# Designing a minibinder against a bacterial SnoaL-like domain-containing protein

Target sequence: MTESDFKEWLEKYLRPQEQRSADKIKEIFAEDGVYWWGPYGEPRQGVNAIYEHHRNALSHQEDIHYSYEILATTEAYGLARFYLKIKDHNPGAPNRYEGIFMVHLNEENKCTLFEEWYNFTTVDE

Starting binder sequence: EREFTPEERRVRERLMREFGRTLSPEDEAIGIRLFEALLQTGVSVEEAELAAMRFASYALERAR

Predicted starting complex, target first:
């Protein structure tokens, strides 16, 4: 992938979430895509599971703001550092996330493997 | 960016040696950058190493 392709994919992934929408997930993930949201749990397998994971998270989040810096882009995958500011409706939930996305795209620019590693905290607003 | 601890530097050096033996120069550089970037987010060295090793596994699988 080019850096431009990677940036376009990241915008399709992140911008709808600012509108609390997971609808774009089914367009940008491969049907058999794999999504990891940390080093320890089981991944989400398949586009429908990935969609449901994001839909559930968005159901209790609002005022989502993102930024990122592309760290590397190769033919098959890209690496980005991200920052999220979120207002979460669940008591005691984190409202700041910072971490790394690793995104593998196929020739149709659909994600086949997504890995996210992150830290989080709660700050007074 | 904060300075790495002695332990974090030891793990980085171990990863550099392992990745230098097993990965292409490009994949090695990316794996180390992933490790360093994660340390700067405040995750544990163990978590950052796990992420870098998982990346390396995928890079090796792709090279086959």
């Amino acid at each position: 992938m080019t850096e431009s392709d990677f940036k376009e994919w990241l915008e399709k992934y992140l911008r709808p979430q600012e509108q609390r929408s997971a609808d774009k997930i089914k367009e940008i993930f491969a049907e058999d895509g794999v999504y990891w949201w940390g080093p320890y749990g089981e991944p989400r397998q398949g586009v429908n599971a990935i969609y449901e994971h994001h839909r559930n998270a968005l159901s209790h989040q609002e005022d989502i703001h993102y930024s990122y810096e592309i760290l590397a882009t190769t033919e098959a995958y890209g690496l980005a550092r991200f920052y999220l500011k979120i207002k979460d409706h669940n008591p005691g939930a984190p409202n700041r996330y910072e971490g790394i996305f690793m995104v593998h795209l196929n020739e149709e620019n659909k994600c086949t493997l997504f890995e996210e590693w992150y830290n989080f905290t709660t700050v007074d607003e | 960016e904060r300075e790495f601890t002695p332990e974090e530097r030891r793990v980085r050096e171990r990863l550099m040696r392992e990745f230098g033996r097993t990965l292409s120069p490009e994949d090695e550089a990316i794996g180390i950058r992933l490790f360093e970037a994660l340390l700067q987010t405040g995750v544990s060295v163990e978590e950052a190493e796990l992420a870098a090793m998982r990346f390396a596994s995928y890079a090796l699988e792709r090279a086959r």

The site on this SnoaL-like protein spans strands bearing hydrophobic residues such as Leu79, Ile100 and Trp117, along with acidic Glu115. Target loops add Pro39, Tyr40 and Tyr77. The 64-residue binder meets this surface with helices 2 and 3 and the loop between them. All structures and binding effects here come from computation rather than measurement. Each candidate makes substitutions in the best binder so far, called the reference.

1. Q: Val43, in the binder's loop, rests against target Asn119. What does Val43Leu do to predicted affinity? A: Nothing meaningful, so the reference stays. Leucine reaches target Trp117 and Tyr118, but binder Gly42 loses its backbone hydrogen bond to target Asn119. The gain and loss may cancel.

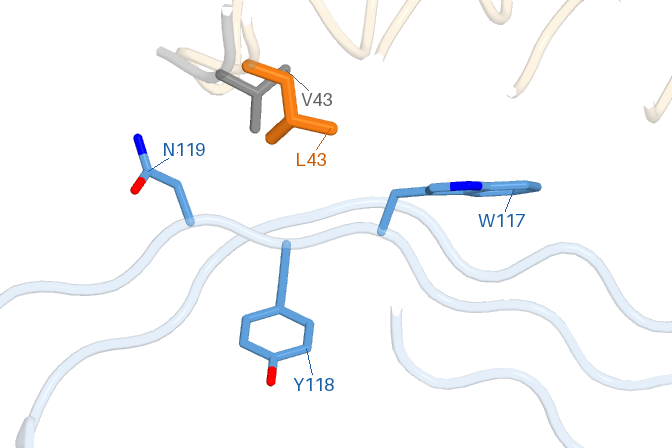
Val43Leu, with the old side chain gray, the new one orange, and target Trp117, Tyr118 and Asn119 blue. These views use one predicted model apiece and draw its polar contacts as dashes; the description keeps to bonds found in a majority of the models.

2. Q: Binder Glu26 (helix 2) touches target Thr74, and binder Glu47 (helix 3) touches target Pro39 and Tyr40. Do Glu26Gln and Glu47Ser together do anything to binding? A: Not really. The pair is predicted to be neutral and is not kept. Both new residues only graze the target, suggesting that the original contacts contribute little.

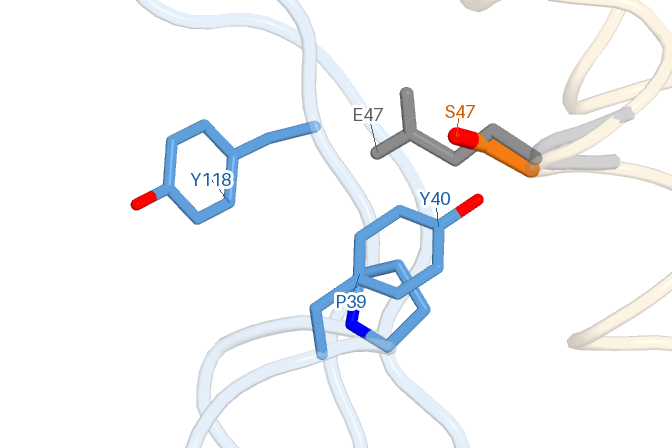
Glu47Ser with target Pro39, Tyr40 and Tyr118.

3. Q: Binder Tyr58 (helix 3) hydrogen-bonds to target Trp36 and lies against Leu113 and Glu115. How does the Tyr58Arg candidate bind compared with the reference? A: It is predicted to bind more tightly and becomes the reference. Arginine keeps the contact with target Leu113 and forms a salt bridge with Glu115. Pairing with that negative charge probably outweighs the lost hydrogen bond.

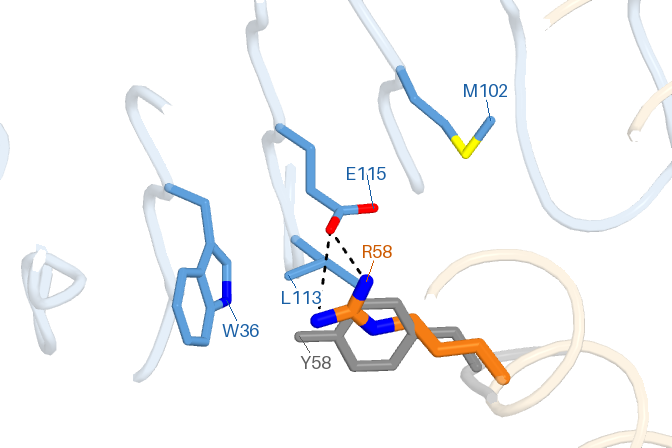
Tyr58Arg with target Trp36, Met102, Leu113 and Glu115.

4. Q: On helix 3, binder Glu46 grazes target Tyr40, while binder Arg58 pairs with target Glu115. Would a candidate with Glu46Tyr and Arg58His bind less well than the reference? A: No, about as well in the prediction, and neither is kept. Tyrosine settles against target Tyr40, and histidine hydrogen-bonds to target Glu115. That bond may stand in for the salt bridge, or the added packing may offset a loss.

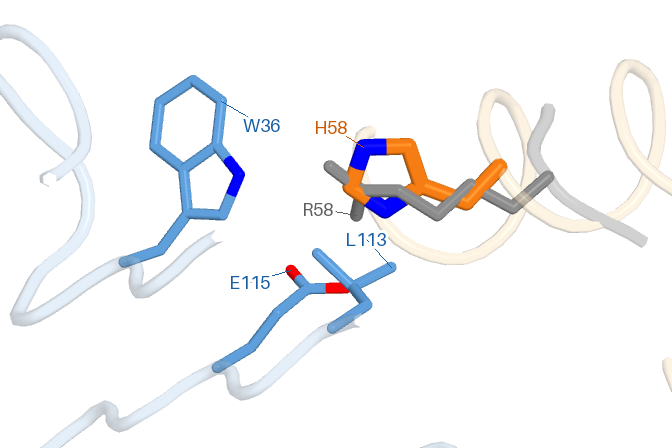
Arg58His with target Trp36, Leu113 and Glu115.

5. Q: Binder Arg58 touches target Leu113 as well as pairing with Glu115. Does Arg58Met sacrifice binding strength? A: Yes, predicted strength falls, so arginine stays. Methionine still meets target Leu113 but cannot form the salt bridge. A polar partner for target Glu115 appears to matter more than a long side chain alone.

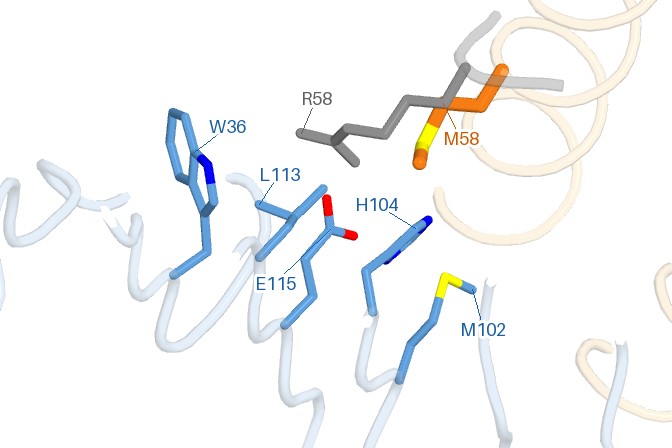
Arg58Met with target residues including Leu113 and Glu115.

6. Q: Binder Thr41, at the end of helix 2, touches target Glu98 and makes a backbone hydrogen bond to target Asn119. After Thr41Ser, does binding go down? A: No, computed binding goes up, and serine is carried forward. It keeps both contacts and adds a hydrogen bond to target Arg81, while binder Leu50 and Arg54 gain contact with target Trp117. Removing threonine's methyl group may free the hydroxyl to orient better.

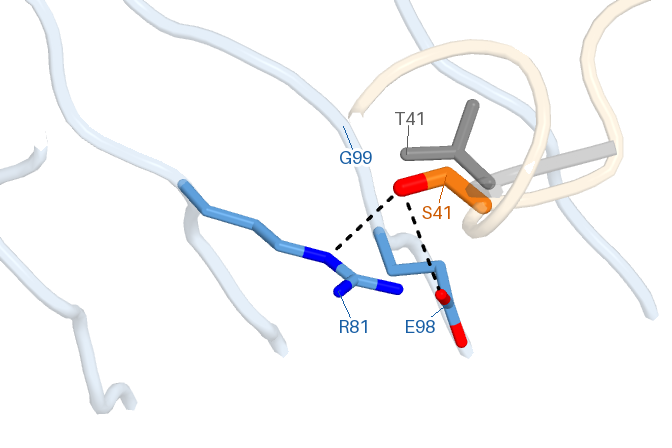
Thr41Ser with target Arg81, Glu98 and Gly99.

7. Q: Binder Phe55 (helix 3) sits against target Tyr77 and Met102. What does Phe55Leu do to affinity? A: It raises predicted affinity and joins the reference. Leucine touches target Tyr77 and Leu79, and binder Arg62 gains contact with target Ala76. A smaller, branched side chain may fit this hydrophobic patch better than a rigid ring.

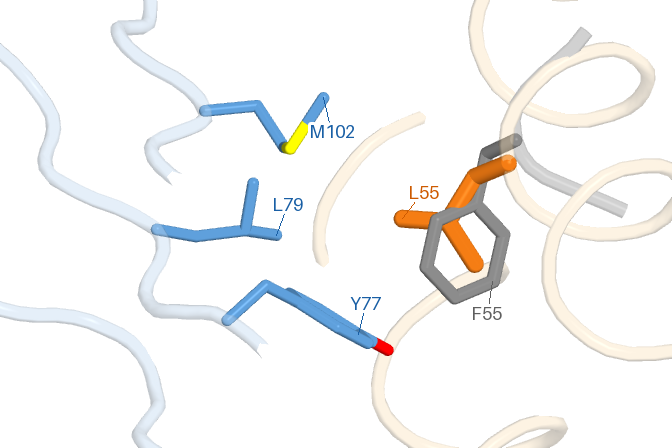
Phe55Leu with target Tyr77, Leu79 and Met102.

8. Q: Binder Asp27 (helix 2) hydrogen-bonds to target Tyr77. Binder Arg62 (helix 3) lies along target Ala76 and Tyr77 and hydrogen-bonds to His104. Do Asp27Glu and Arg62Tyr affect binding at all? A: Yes, they greatly weaken it in the model and are dropped. Neither new residue holds a lasting contact, and some packing against target Thr74 and Trp117 disappears. Losing the grip around target Tyr77 is a likely cause, though either substitution could be responsible.

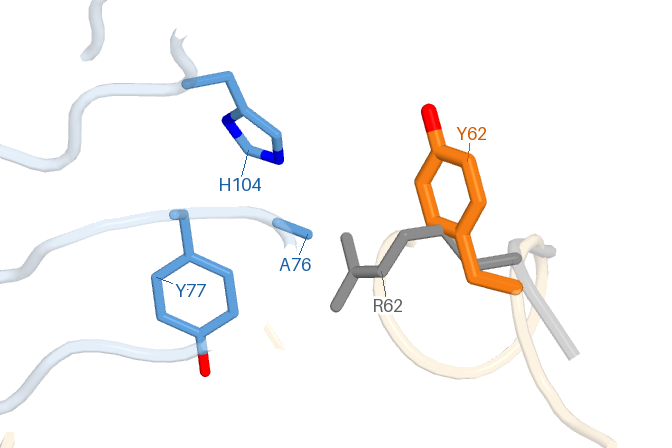
Arg62Tyr with target Ala76, Tyr77 and His104.

9. Q: Binder Arg62 contacts target Ala76, Tyr77 and His104. How does a candidate with only Arg62Ala compare with the reference? A: It is predicted to bind more weakly, so arginine remains. Alanine makes no stable contact, presumably because it is too short. This suggests that arginine's reach and polar tip contribute in their own right.

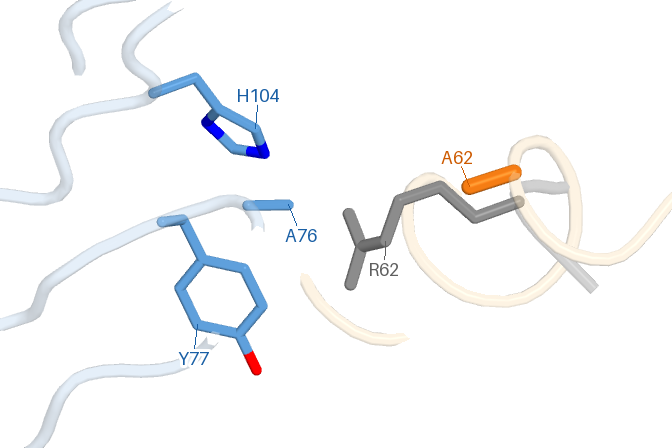
Arg62Ala with target Ala76, Tyr77 and His104.

10. Q: On helix 2, binder Ile30 nestles among target Ala72, Tyr77 and Leu79, and binder Ala37 meets target Ile100. Would a candidate with Ile30Glu and Ala37Leu bind less well? A: Yes, far less well by prediction, and it is discarded. The binder shifts, leaving glutamate just brushing target Ala76 and Tyr77, and leucine against target Ala72 and Tyr77. A charge in a hydrophobic patch, extra bulk at a close contact, or both could explain the move.

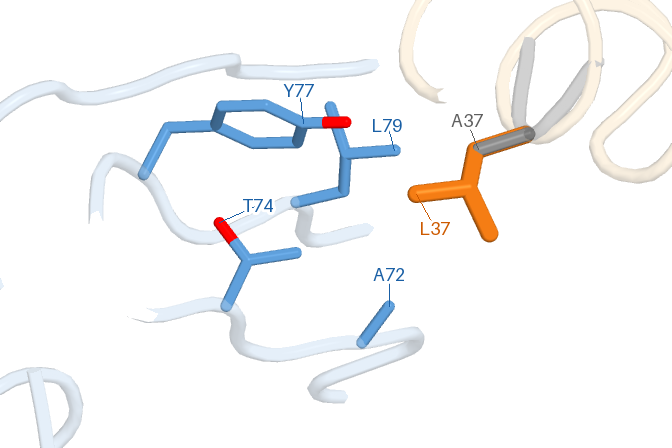
Ala37Leu with target Ala72, Thr74, Tyr77 and Leu79, the old binder overlaid on the new pose.

11. Q: Binder Leu55 touches target Tyr77 and Leu79. Does Leu55Tyr cost binding strength? A: Yes, the predicted loss is large, and leucine stays. Like the earlier phenylalanine, tyrosine meets target Tyr77 and Met102 and misses Leu79. Binder Ser41 also loses a hydrogen bond to target Glu98. A ring seems to fit poorly here, and burying a hydroxyl may add to the cost.

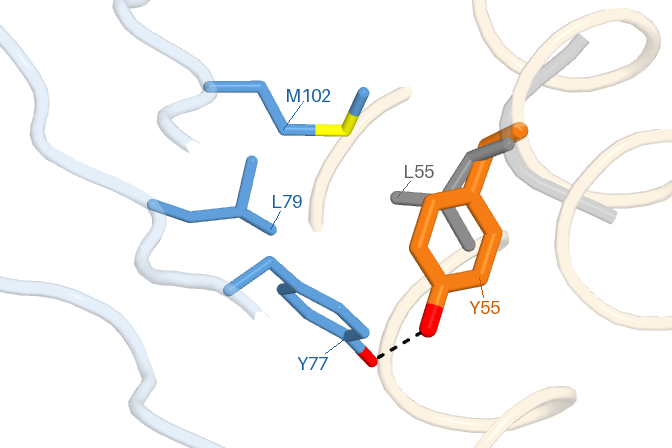
Leu55Tyr with target Tyr77, Leu79 and Met102.

12. Q: Binder Ile30 contacts target Ala72, Tyr77 and Leu79, while binder Ala51 (helix 3) rests on target Trp117. After Ile30Tyr and Ala51Tyr, does binding go down? A: Yes, modelled binding drops sharply, and neither is kept. The binder docks differently, with its Tyr30 by target Gly38, Pro39 and Trp117, and its Tyr51 by target Leu71, Arg81 and Ile100. The original arrangement probably lacks room for one or both rings.

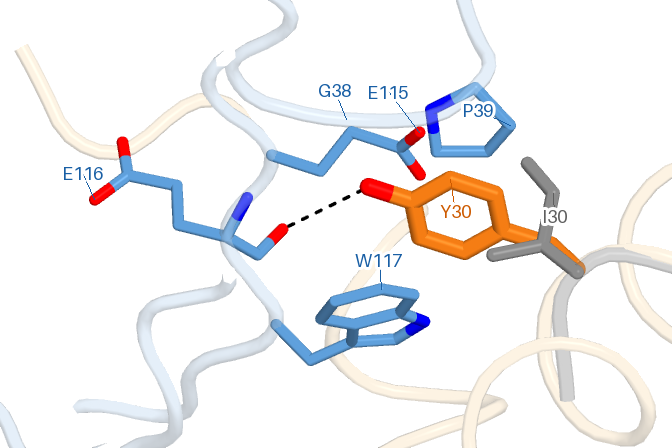
Ile30Tyr with target Gly38, Pro39, Glu116 and Trp117, the old binder overlaid on the new pose.

13. Q: Binder Arg33 (helix 2) touches target Leu71 and hydrogen-bonds to its backbone, and binder Val43 now touches target Tyr118. What do Arg33Leu and Val43Leu do to affinity? A: They raise computed affinity, and both are carried forward. Binder Leu33 stays against target Leu71 without the hydrogen bond, while binder Leu43 spans target Trp117, Tyr118 and Asn119. Better hydrophobic packing is a plausible reason. Val43Leu was neutral alone, but in an earlier reference, so the credit cannot be firmly assigned.

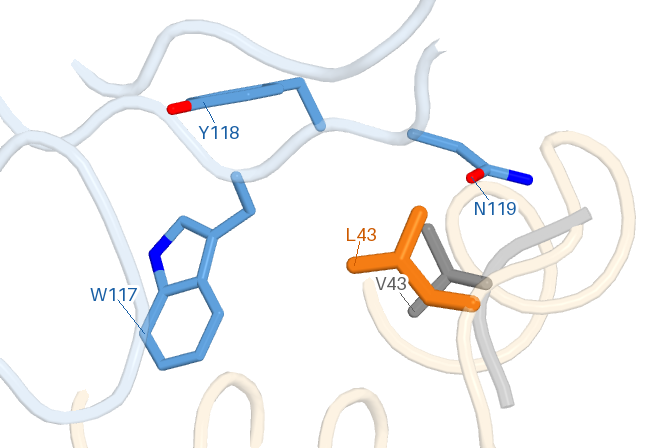
Val43Leu with target Trp117, Tyr118 and Asn119.

14. Q: Binder Ala37 touches target Ile100, and its backbone hydrogen-bonds to target Arg81. Does Ala37Ser do anything to binding? A: Not really. It is predicted to be neutral, and alanine stays. Serine preserves both contacts, probably because it is nearly as small, and its hydroxyl finds no new target partner.

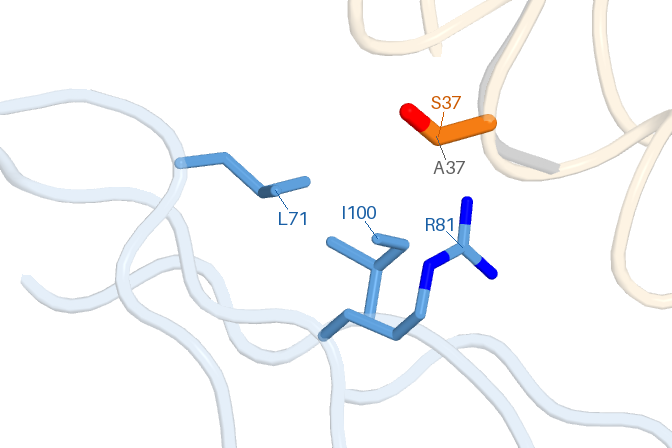
Ala37Ser with target Leu71, Arg81 and Ile100.

15. Q: Binder Leu50 (helix 3) lies against target Pro39, Tyr40 and Trp117. How does the Leu50Met candidate compare with the reference? A: It is expected to bind about equally and is not adopted. Methionine keeps target Pro39 and Trp117 but loses Tyr40, suggesting that either hydrophobic side chain covers enough of this patch.

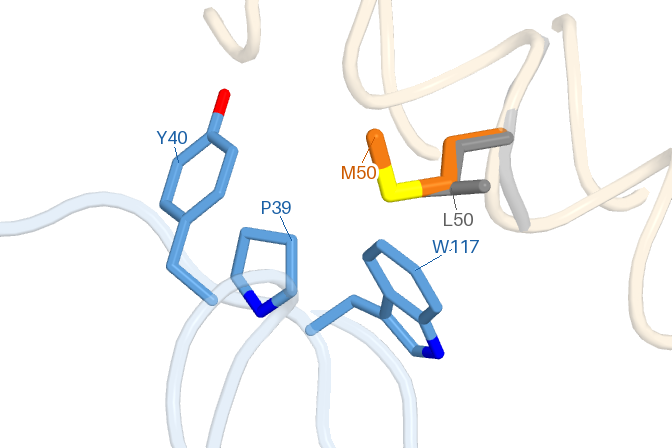
Leu50Met with target Pro39, Tyr40 and Trp117.

16. Q: In the current reference, binder Leu55 rests on target Tyr77 alone. Would the Leu55Tyr candidate bind less well in this setting? A: Yes, predicted binding is weaker, so leucine stays. Tyrosine adds target Met102, but binder Asp27 and Ile30 both lose their hold on target Tyr77. The ring may be disturbing how the neighboring helix sits.

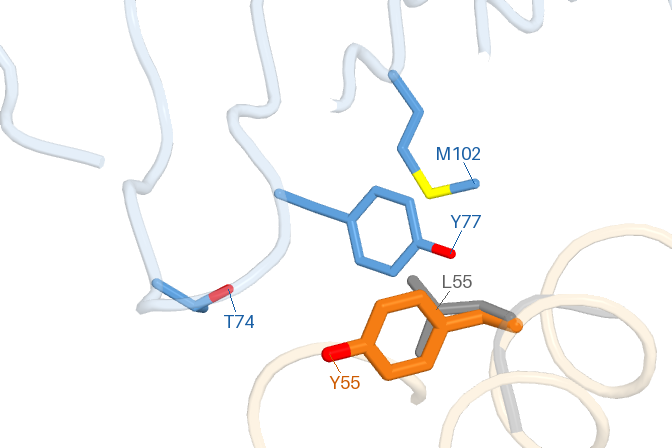
Leu55Tyr with target Thr74, Tyr77 and Met102.

17. Q: Binder Ala51 sits against target Trp117. Does Ala51Trp sacrifice binding strength? A: Yes, a great deal in the prediction, and alanine is retained. Tryptophan touches target Pro39 as well as Trp117, but binder helix 2 loses contacts with target Thr74, Tyr77 and Leu79. Its bulk probably wedges the two surfaces apart.

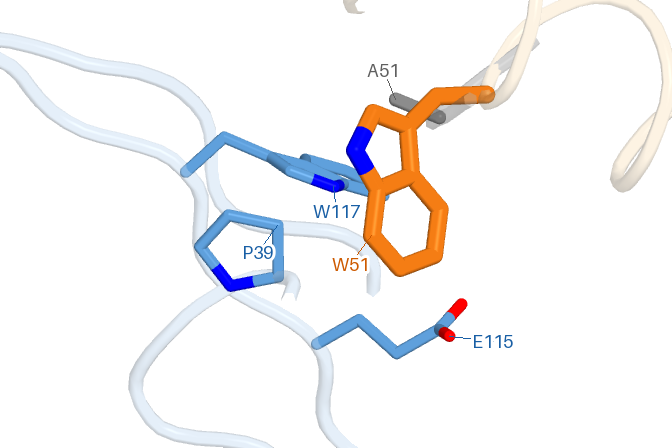
Ala51Trp with target Pro39, Glu115 and Trp117.

18. Q: Binder Leu38 (helix 2) spans target Ile100 and Trp117, and binder Arg62 lies along target Ala76 and Tyr77. After Leu38Gln and Arg62Ser, does binding go down? A: Yes, predicted binding falls steeply, and the reference stands. Glutamine keeps only target Trp117, serine makes no lasting contact, and binder Ser41 loses its backbone hydrogen bond to target Asn119. A polar group on a hydrophobic surface may compound the loss of arginine, though the two effects are not separated.

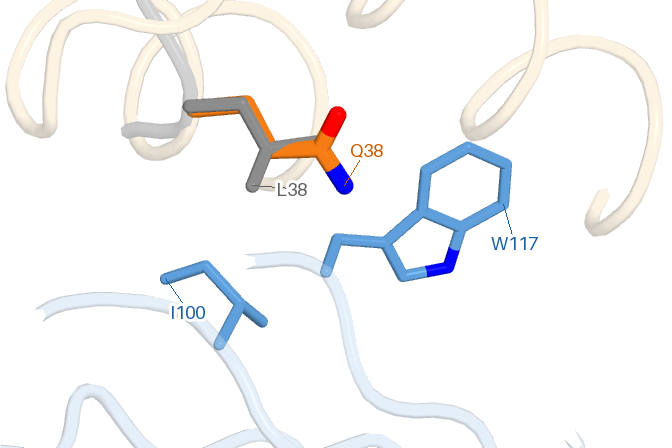
Leu38Gln with target Ile100 and Trp117.

The best design overall is candidate 13, which carries Arg33Leu, Thr41Ser, Val43Leu, Phe55Leu and Tyr58Arg. It is predicted to bind far better than the starting design, and its interface is modelled with confidence.

Final binder sequence: EREFTPEERRVRERLMREFGRTLSPEDEAIGILLFEALLQSGLSVEEAELAAMRLASRALERAR

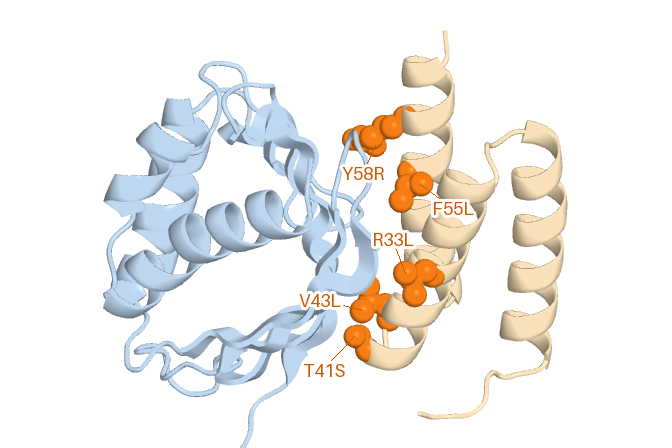
The final complex, with the target pale blue, the binder pale orange, and side chains that differ from the start as orange spheres.

For this target, the predictions favor a close-fitting, aliphatic binder face. Binder Ile30 covers target Ala72, Tyr77 and Leu79, and binder Leu34 and Leu38 cover target Ile100. Leucine is preferred to an aromatic ring at binder position 55, leucine or methionine serves at 50, and leucines at 33 and 43 help as a pair. Small residues suit the close approaches: alanine at 51 against target Trp117, and alanine or serine at 37.

Around that core, the predictions favor specific polar partners. Binder Ser41 hydrogen-bonds to target Arg81 and Glu98, binder Arg54 and Arg58 pair with target Glu115, and binder Asp27 and Arg62 hold the target's Tyr77 loop. They disfavor bulk at binder position 51, phenylalanine or tyrosine at 55, a nonpolar residue at 58 and a short one at 62. Charge at 30, bulk at 30 or 37, a longer acid at 27 and polarity at 38 also look risky, though that evidence comes only from paired substitutions.